A tryptophan flanked by histidine, phenylalanine and tyrosine marked one end of the binding site on bacterial S-adenosylmethionine decarboxylase proenzyme. From there the site spread across a sheet of strands, where aliphatic side chains lay among further histidines, and out into loops bearing arginines.

Target sequence: MSPLGSHIILEMYDCPPERLDDVACVLDALRTAAKRARSTLLAENHHRFDPQGVTAIALLAESHISIHTWPELGYAAADVFTCGAHTDPQAACEVLVAALGAGRHEQRNMPRGVLPPVRPVRLPRAAEG

The starting design was a minibinder of 85 residues: HGELTEEEREFKEREMAHWVLAAYILVNMLIEYLEKEGASEEEIKEQATAKVDFWREFLIEEYGPELAPEFVAILDEFKERILSR

The predicted pose of the binder on its target:
Amino acid sequence: MSPLGSHIILEMYDCPPERLDDVACVLDALRTAAKRARSTLLAENHHRFDPQGVTAIALLAESHISIHTWPELGYAAADVFTCGAHTDPQAACEVLVAALGAGRHEQRNMPRGVLPPVRPVRLPRAAEG
Amino acid sequence: HGELTEEEREFKEREMAHWVLAAYILVNMLIEYLEKEGASEEEIKEQATAKVDFWREFLIEEYGPELAPEFVAILDEFKERILSR
Repeated sequence: MSPLGSHIILEMYDCPPERLDDVACVLDALRTAAKRARSTLLAENHHRFDPQGVTAIALLAESHISIHTWPELGYAAADVFTCGAHTDPQAACEVLVAALGAGRHEQRNMPRGVLPPVRPVRLPRAAEG
Repeated sequence: HGELTEEEREFKEREMAHWVLAAYILVNMLIEYLEKEGASEEEIKEQATAKVDFWREFLIEEYGPELAPEFVAILDEFKERILSR
């Protein structure tokens, strides 16, 4: 049975538009947030919108973090979802607020049902073959 | 709540489109990760659909029964594609 997850919805306002439209900036914020949340980053990807805006996602062993930006509004939304008492999703939120330069932010904790963590598959070494 | 202007409704629909995109990206990354780890097709389908179900539940709870259904249907179609792989 997986532990209860902690899901934070973070809304960031008055962010510099140039940071919100900078894929490298957003991905770096995501990576740093995952590390500060004491989570294990397994993969990341993104999509850049035309003419502007970024959606970026980190797959964590403990679940995920996502970021969505609207540079034209100076606004970004993120969801930080982690399972496990060792994780610190609030620290991830603080990283995102600082990295994206939010002038103000709001966050809301949402109760969530239990989701299984990503289950790594173990391969036998003798069959590495 | 119940006071949405047309502009507010359109913004919330754009938000849901972004969440649906996030779900597609996340689930595809999960599938690729599990394939590299040697997971069975059954385990891949189980874990991937659980993630789609997370986003499905999130949309319903966050956006409610009047706005969410169109986007939930997109996620349900995605789930069916995962199950049929």

Two binder helices covered the site. The first ran from that tryptophan, the target's W70, past I57 and L59 to L42. The second lay against the target's H7, H64 and F81 and offered glutamates to the nearby arginines. Every gain, loss and neutral effect described here was a computational estimate, and the structures too were computed rather than measured.

The first variant, A22S, was checked in silico and looked like a wash. In the first helix, the binder's alanine had rested against the target's I57. Serine instead used its hydroxyl to form a hydrogen bond with the target's H68, while the binder shifted and its W19 came into contact with the target's A77. A small nonpolar contact seemed to have been traded for interactions of similar worth, and the starting design remained the best design so far.

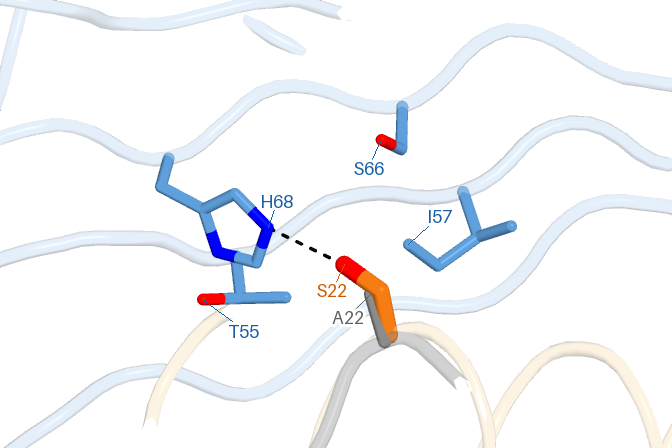
A22S is shown with the old side chain in gray, the new one in orange, and the target's T55, I57, S66 and H68 in blue. In every panel, a dashed line is a polar contact in that particular model; the text follows the consensus of the predictions, so the two can differ.

Introduced into the binder, F54A severely compromised the predicted affinity. This phenylalanine on the second helix had nestled among the target's H7, H64, F81 and R112. With alanine there, the binder could not be placed reliably on the target, so the new contacts were unknown. A methyl group probably could not fill the space left by the ring, and the edit was dropped.

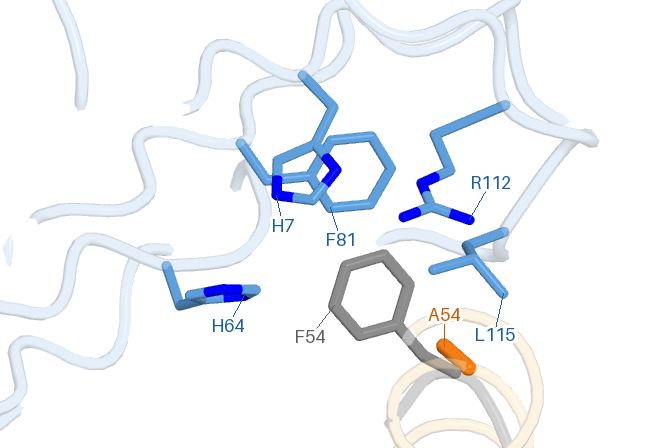
The F54A variant is laid onto the earlier design's pose, beside the target's H7, H64, F81, R112 and L115.

For Q47E, the computed binding call was essentially unchanged relative to the best design so far. The glutamine, on the second helix, had leaned on the target's R119 and hydrogen-bonded to its backbone. Glutamate made no lasting contact, a reminder that an acid placed near an arginine need not form a salt bridge. The original interaction apparently contributed little, and glutamine stayed.

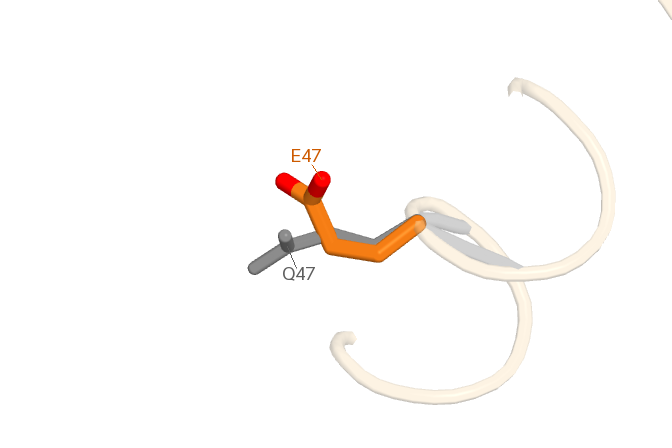
Q47E is shown with the old binder laid onto the new pose and no target residue close enough to draw.

Y33Q was logged next, and predicted affinity for the target worsened. Near the end of the first helix, tyrosine had covered the target's L42 and V118, whereas glutamine only grazed L42 and L59. The binder's L30 also lost the target's L59, and its F58 lost the target's H7. A polar amide was probably a poor match for these greasy neighbors, so tyrosine was retained.

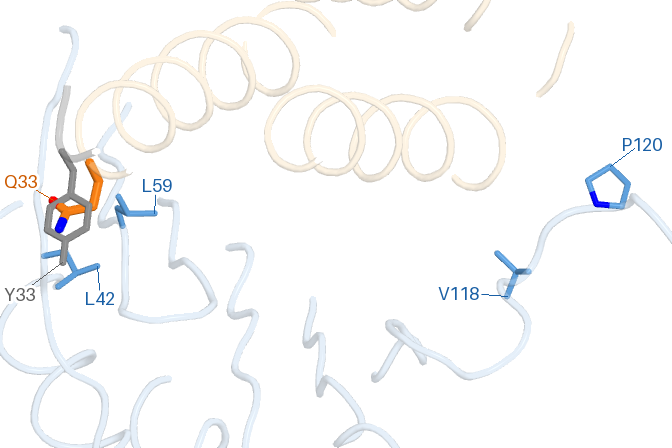
Y33Q appears beside the target's L42, L59, V118 and P120.

Modelled engagement of the target by the L21A variant persisted at about the same level. Leucine had extended from the first helix to the target's H47, F49 and T55, while alanine merely brushed F49. That so much packing could go at so little cost suggested that bulk was not essential here. With no gain, the edit was not carried forward.

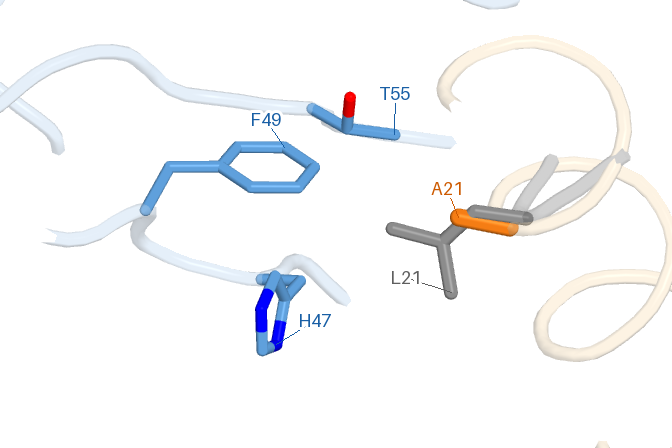
L21A is drawn with the target's H47, F49 and T55.

Checked in silico, I25F looked like an upgrade. Isoleucine, midway along the first helix, had touched the target's N45 and I57. Phenylalanine kept both and extended along the strand to the target's H46 and H47. The longer nonpolar side chain probably helped by covering surface that isoleucine had not reached. This variant became the best design so far, and the next edits were made on it.

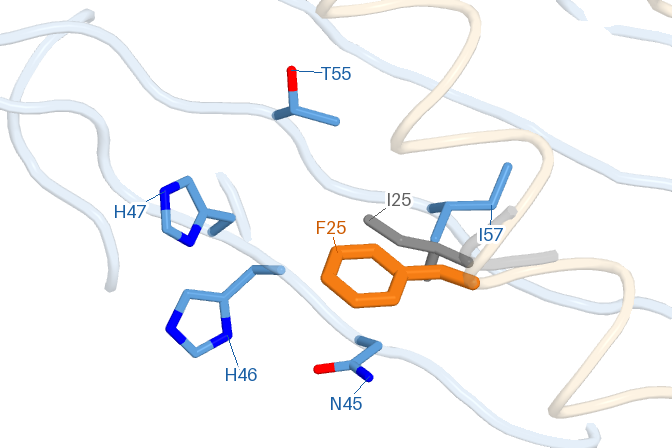
I25F is shown against the target's N45, H46, H47, T55 and I57.

Once introduced, H18F gave a lower predicted affinity. In the best design so far, this first-helix histidine sat among the target's F49, H68 and W70 and formed a hydrogen bond with T55. Phenylalanine preserved the aromatic contacts but had no polar atom for that bond. Elsewhere, the binder's W19 gained the target's A77, and its L21 lost the target's H47. The position seemed to need hydrogen bonding as well as packing, and the edit was discarded.

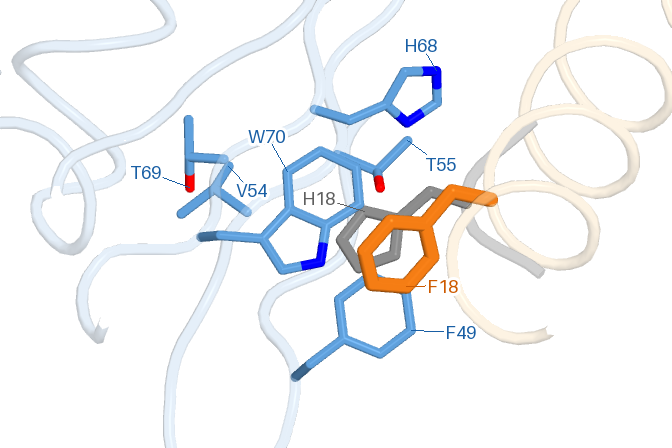
H18F is surrounded by the target's F49, V54, T55, H68, T69 and W70.

The call on Q47N was that predicted binding stayed level with the best design so far. The binder's glutamine now simply rested on the target's R119, and asparagine, shorter by a methylene, held no persistent contact. As with glutamate, giving up that interaction cost little, which pointed to a peripheral role for this position. Glutamine was again kept.

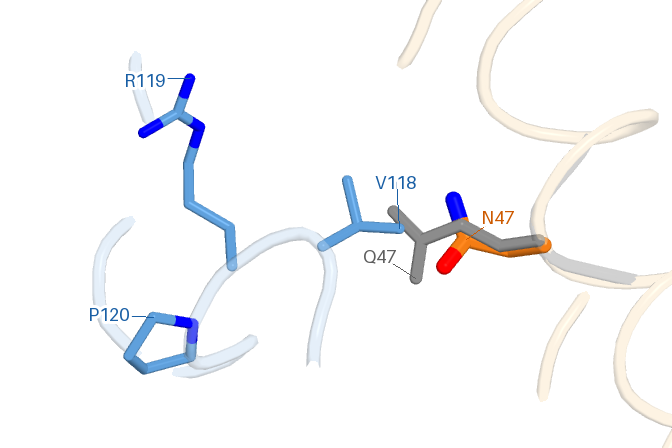
Q47N appears near the target's V118, R119 and P120.

With F58P logged, expected affinity for the target fell. The phenylalanine on the second helix had lain against the target's H7 and I9, but proline made only glancing contact with H7, M110 and R112. The salt bridge from the binder's E61 to the target's R112 also disappeared. Proline lacks the backbone amide hydrogen that a helix uses, so local distortion may have added to the loss of the ring. The edit was set aside.

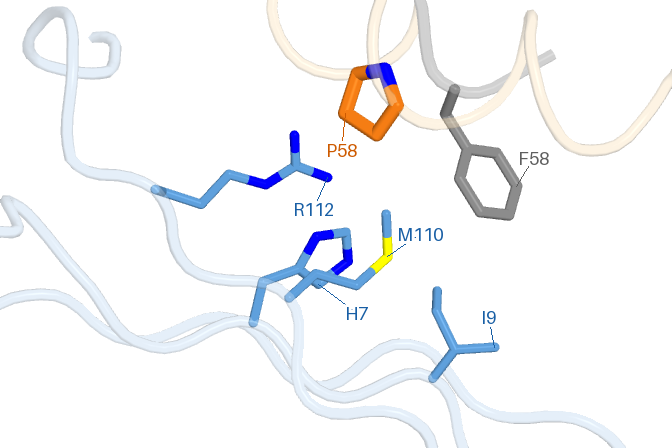
F58P is drawn with the target's H7, I9, M110 and R112.

Predicted engagement of the target waned in the F54W variant. The binder's phenylalanine had contacted the target's H7, H64 and F81 in the best design so far. Tryptophan kept these and added the target's R112, but that arginine lost its salt bridge to the binder's E61. The larger ring may have disturbed the arginine's placement. Together with the alanine result, this suggested a space suited to the size of phenylalanine, which stayed.

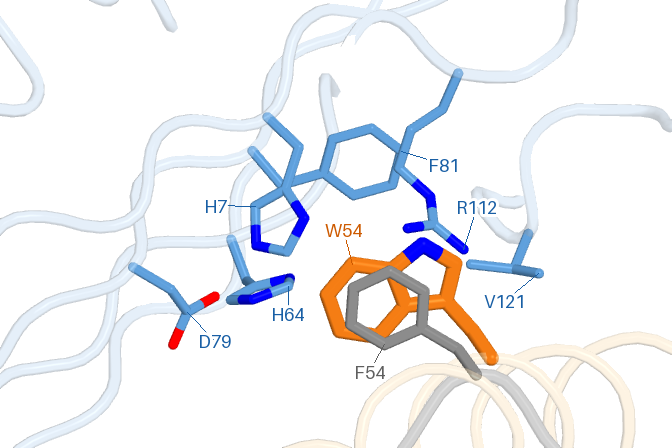
F54W is shown among the target's H7, H64, D79, F81 and R112.

In silico, F25P looked like a major downgrade. The binder's phenylalanine had spanned the target's N45, H46, H47 and I57, and proline retained only I57. A turn away, the binder's L21 lost the target's H47 and T55 as well. Proline in mid-helix probably both shortened the side chain's reach and strained the backbone that positioned its neighbors. The design kept F25.

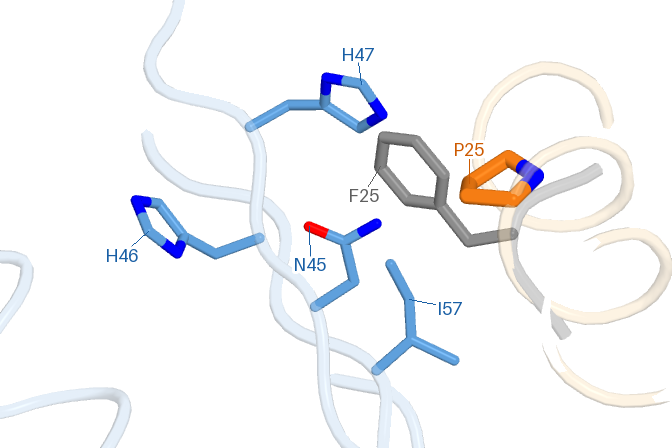
F25P appears beside the target's N45, H46, H47 and I57.

Placed in the binder, L21E gave a sharply reduced predicted affinity. Leucine had touched the target's H47, F49 and T55, whereas glutamate held on to F49 alone. Lost packing was unlikely to be the whole explanation, because alanine had been tolerated earlier. More plausibly, the carboxylate was partly shielded from water with no partner to compensate for its charge. Leucine remained in place.

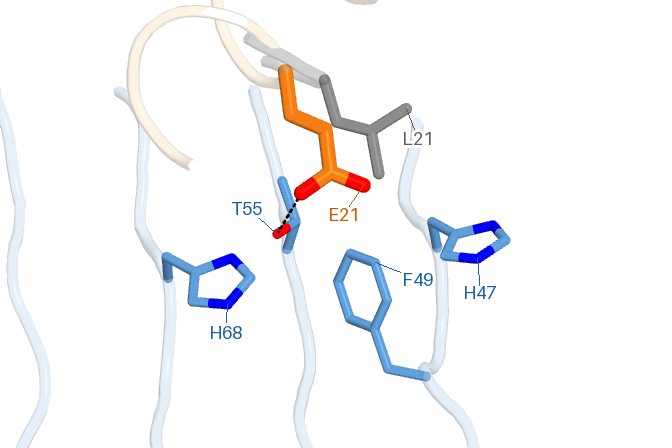
L21E is drawn with the target's H47, F49, T55 and H68.

For H18R, the computed binding call was greatly improved relative to the best design so far. Arginine preserved the histidine's packing with the target's F49, H68 and W70, along with the hydrogen bond to T55. It also formed hydrogen bonds with the backbone of the target's V54 and T69. Its flat, positive guanidinium group can lie against aromatic rings while donating hydrogen bonds in several directions, which probably suited a pocket with aromatic walls and accessible backbone oxygens. The variant, now carrying H18R/I25F, became the best design so far.

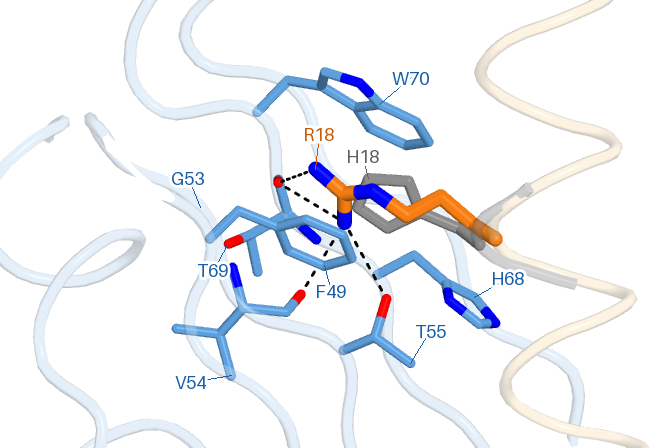
H18R is surrounded by the target's F49, V54, T55, H68, T69 and W70.

E15Q was logged with predicted affinity maintained. The first-helix glutamate had rested on the target's W70, close to the like charge of the target's E11. Glutamine removed that pairing, kept the W70 contact and formed a hydrogen bond with the target's Y75. These changes looked favorable, so the contacts did not explain the lack of a gain. The edit was not adopted.

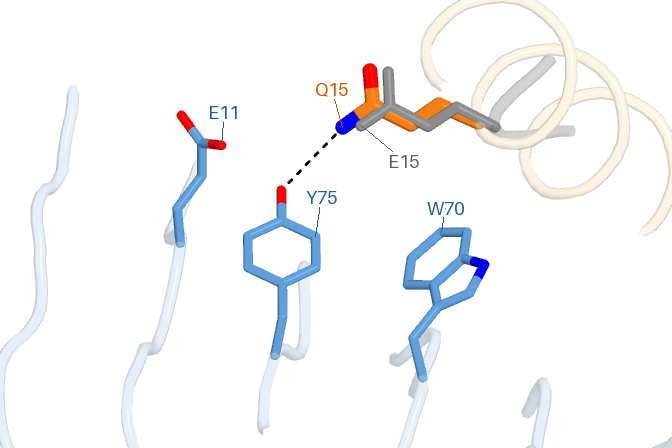
E15Q is shown with the target's E11, W70 and Y75.

Engagement of the target by the E61Q variant was predicted to hold steady. On the second helix, glutamate had formed a salt bridge with the target's R112. Glutamine hydrogen-bonded to the same arginine and also settled against the target's M110. The neutral interactions apparently made up for the ion pair without surpassing it, and glutamate was kept.

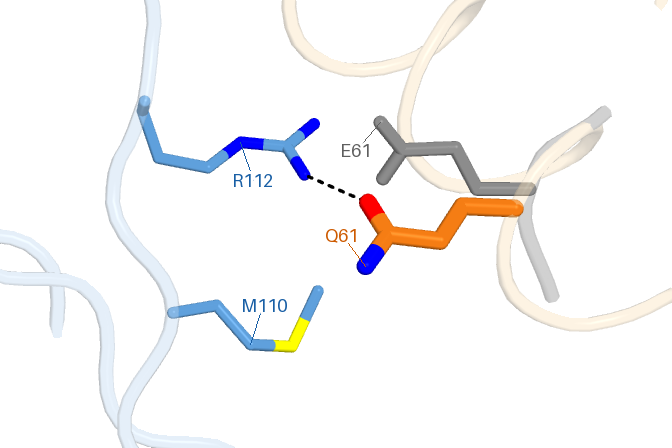
E61Q appears next to the target's M110 and R112.

An in silico check of H1S showed no appreciable difference. Neither histidine nor serine at the binder's amino terminus stayed in contact with the target. A neutral result was unsurprising for a loop residue outside the interface, and the best design so far stood.

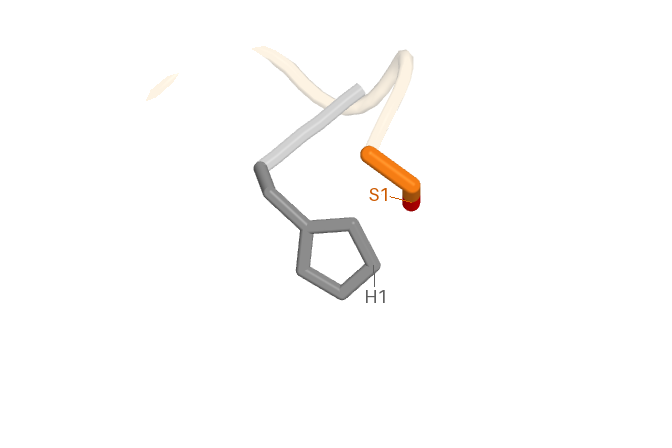
H1S is shown with no target residue near enough to be drawn.

Introducing M29I left the predicted affinity badly compromised. From the first helix, methionine had stretched across the target's A43, E44, N45, I57 and L59. Isoleucine kept A43, E44 and L59 but lost N45 and I57. Both side chains are hydrophobic, yet methionine is long and flexible while isoleucine branches close to the backbone. Shape and reach therefore seemed to matter here, and the edit was rejected.

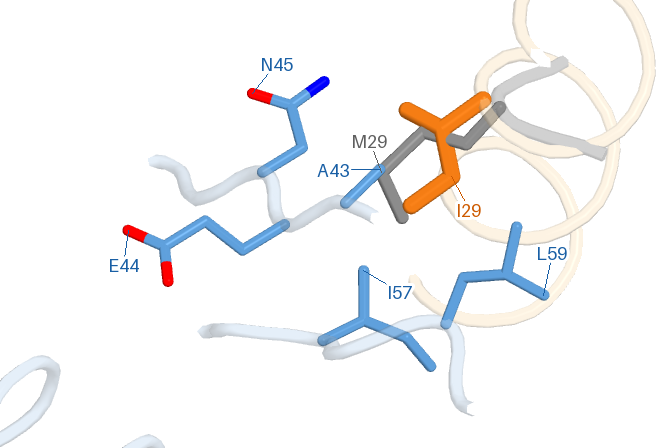
M29I is drawn against the target's A43, E44, N45, I57 and L59.

When F25L was logged, computed affinity for the target was about the same. Leucine gave up the ring's contacts with the target's N45 and H47 but retained H46 and I57, so an aromatic side chain did not appear necessary. Leucine and phenylalanine both reached the target's H46, which isoleucine and proline had not, and both sit comfortably in a helix. Either feature might have contributed. Phenylalanine was carried forward.

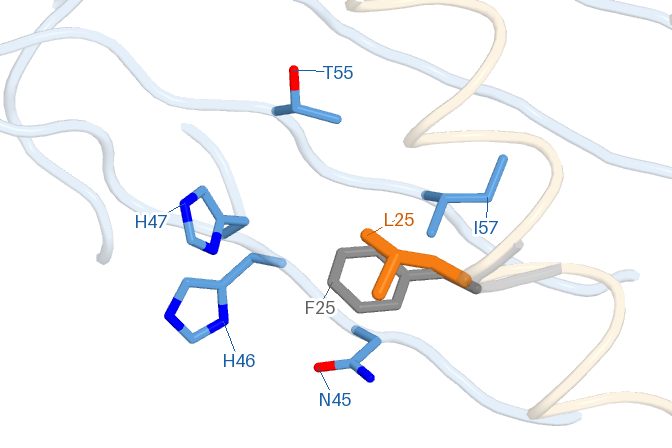
F25L is shown beside the target's N45, H46, H47, T55 and I57.

Modelled engagement by the Y33V variant was largely unchanged. The binder's tyrosine had been resting on the target's L42, and valine only skimmed L42, L59 and L123. Elsewhere, the binder's L30 and A39 gained the target's V121 and P124, respectively. The binder's E46 formed a salt bridge with the target's R122, while its E61 lost the one with R112. These gains and losses may have balanced, and valine, unlike glutamine, kept the position nonpolar. The edit was not taken up.

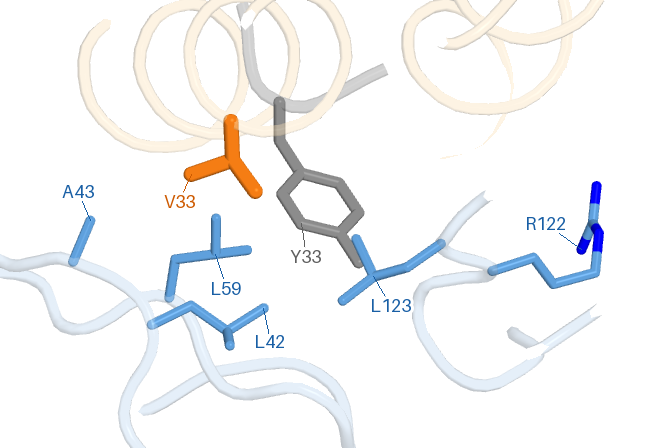
Y33V appears with the target's L42, A43, L59, R122 and L123.

The best design overall was the H18R/I25F variant, which was predicted to bind far better than the starting design and had a confidently modelled interface.

Final sequence: HGELTEEEREFKEREMARWVLAAYFLVNMLIEYLEKEGASEEEIKEQATAKVDFWREFLIEEYGPELAPEFVAILDEFKERILSR

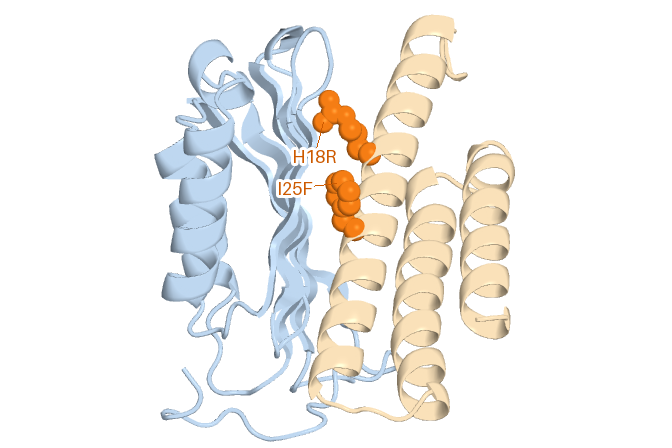
The final complex shows the target in pale blue and the binder in pale orange, with the H18R/I25F side chains as orange spheres.

Taken together, the predictions favored an interface carried by binder positions 18, 25 and 29 on the first helix and 54 on the second. At 18 they favored arginine, which could pack among the target's F49, H68 and W70 while hydrogen-bonding to T55 and the nearby backbone. Position 25 did best with a nonpolar side chain reaching the target's H46 and I57, either phenylalanine or leucine. Position 29 preferred the length and flexibility of methionine to isoleucine. At 54, against the target's H7, H64 and F81, phenylalanine outperformed both alanine and tryptophan. Phenylalanine at 58 probably supported that patch, although only proline was compared with it.

The predictions left more freedom at binder positions 1, 15, 22, 47 and 61, at least for the edits tried, and they tolerated alanine at 21 and valine at 33. They favored keeping negative charge away from 21, a polar amide away from 33, and proline out of the helices at 25 and 58.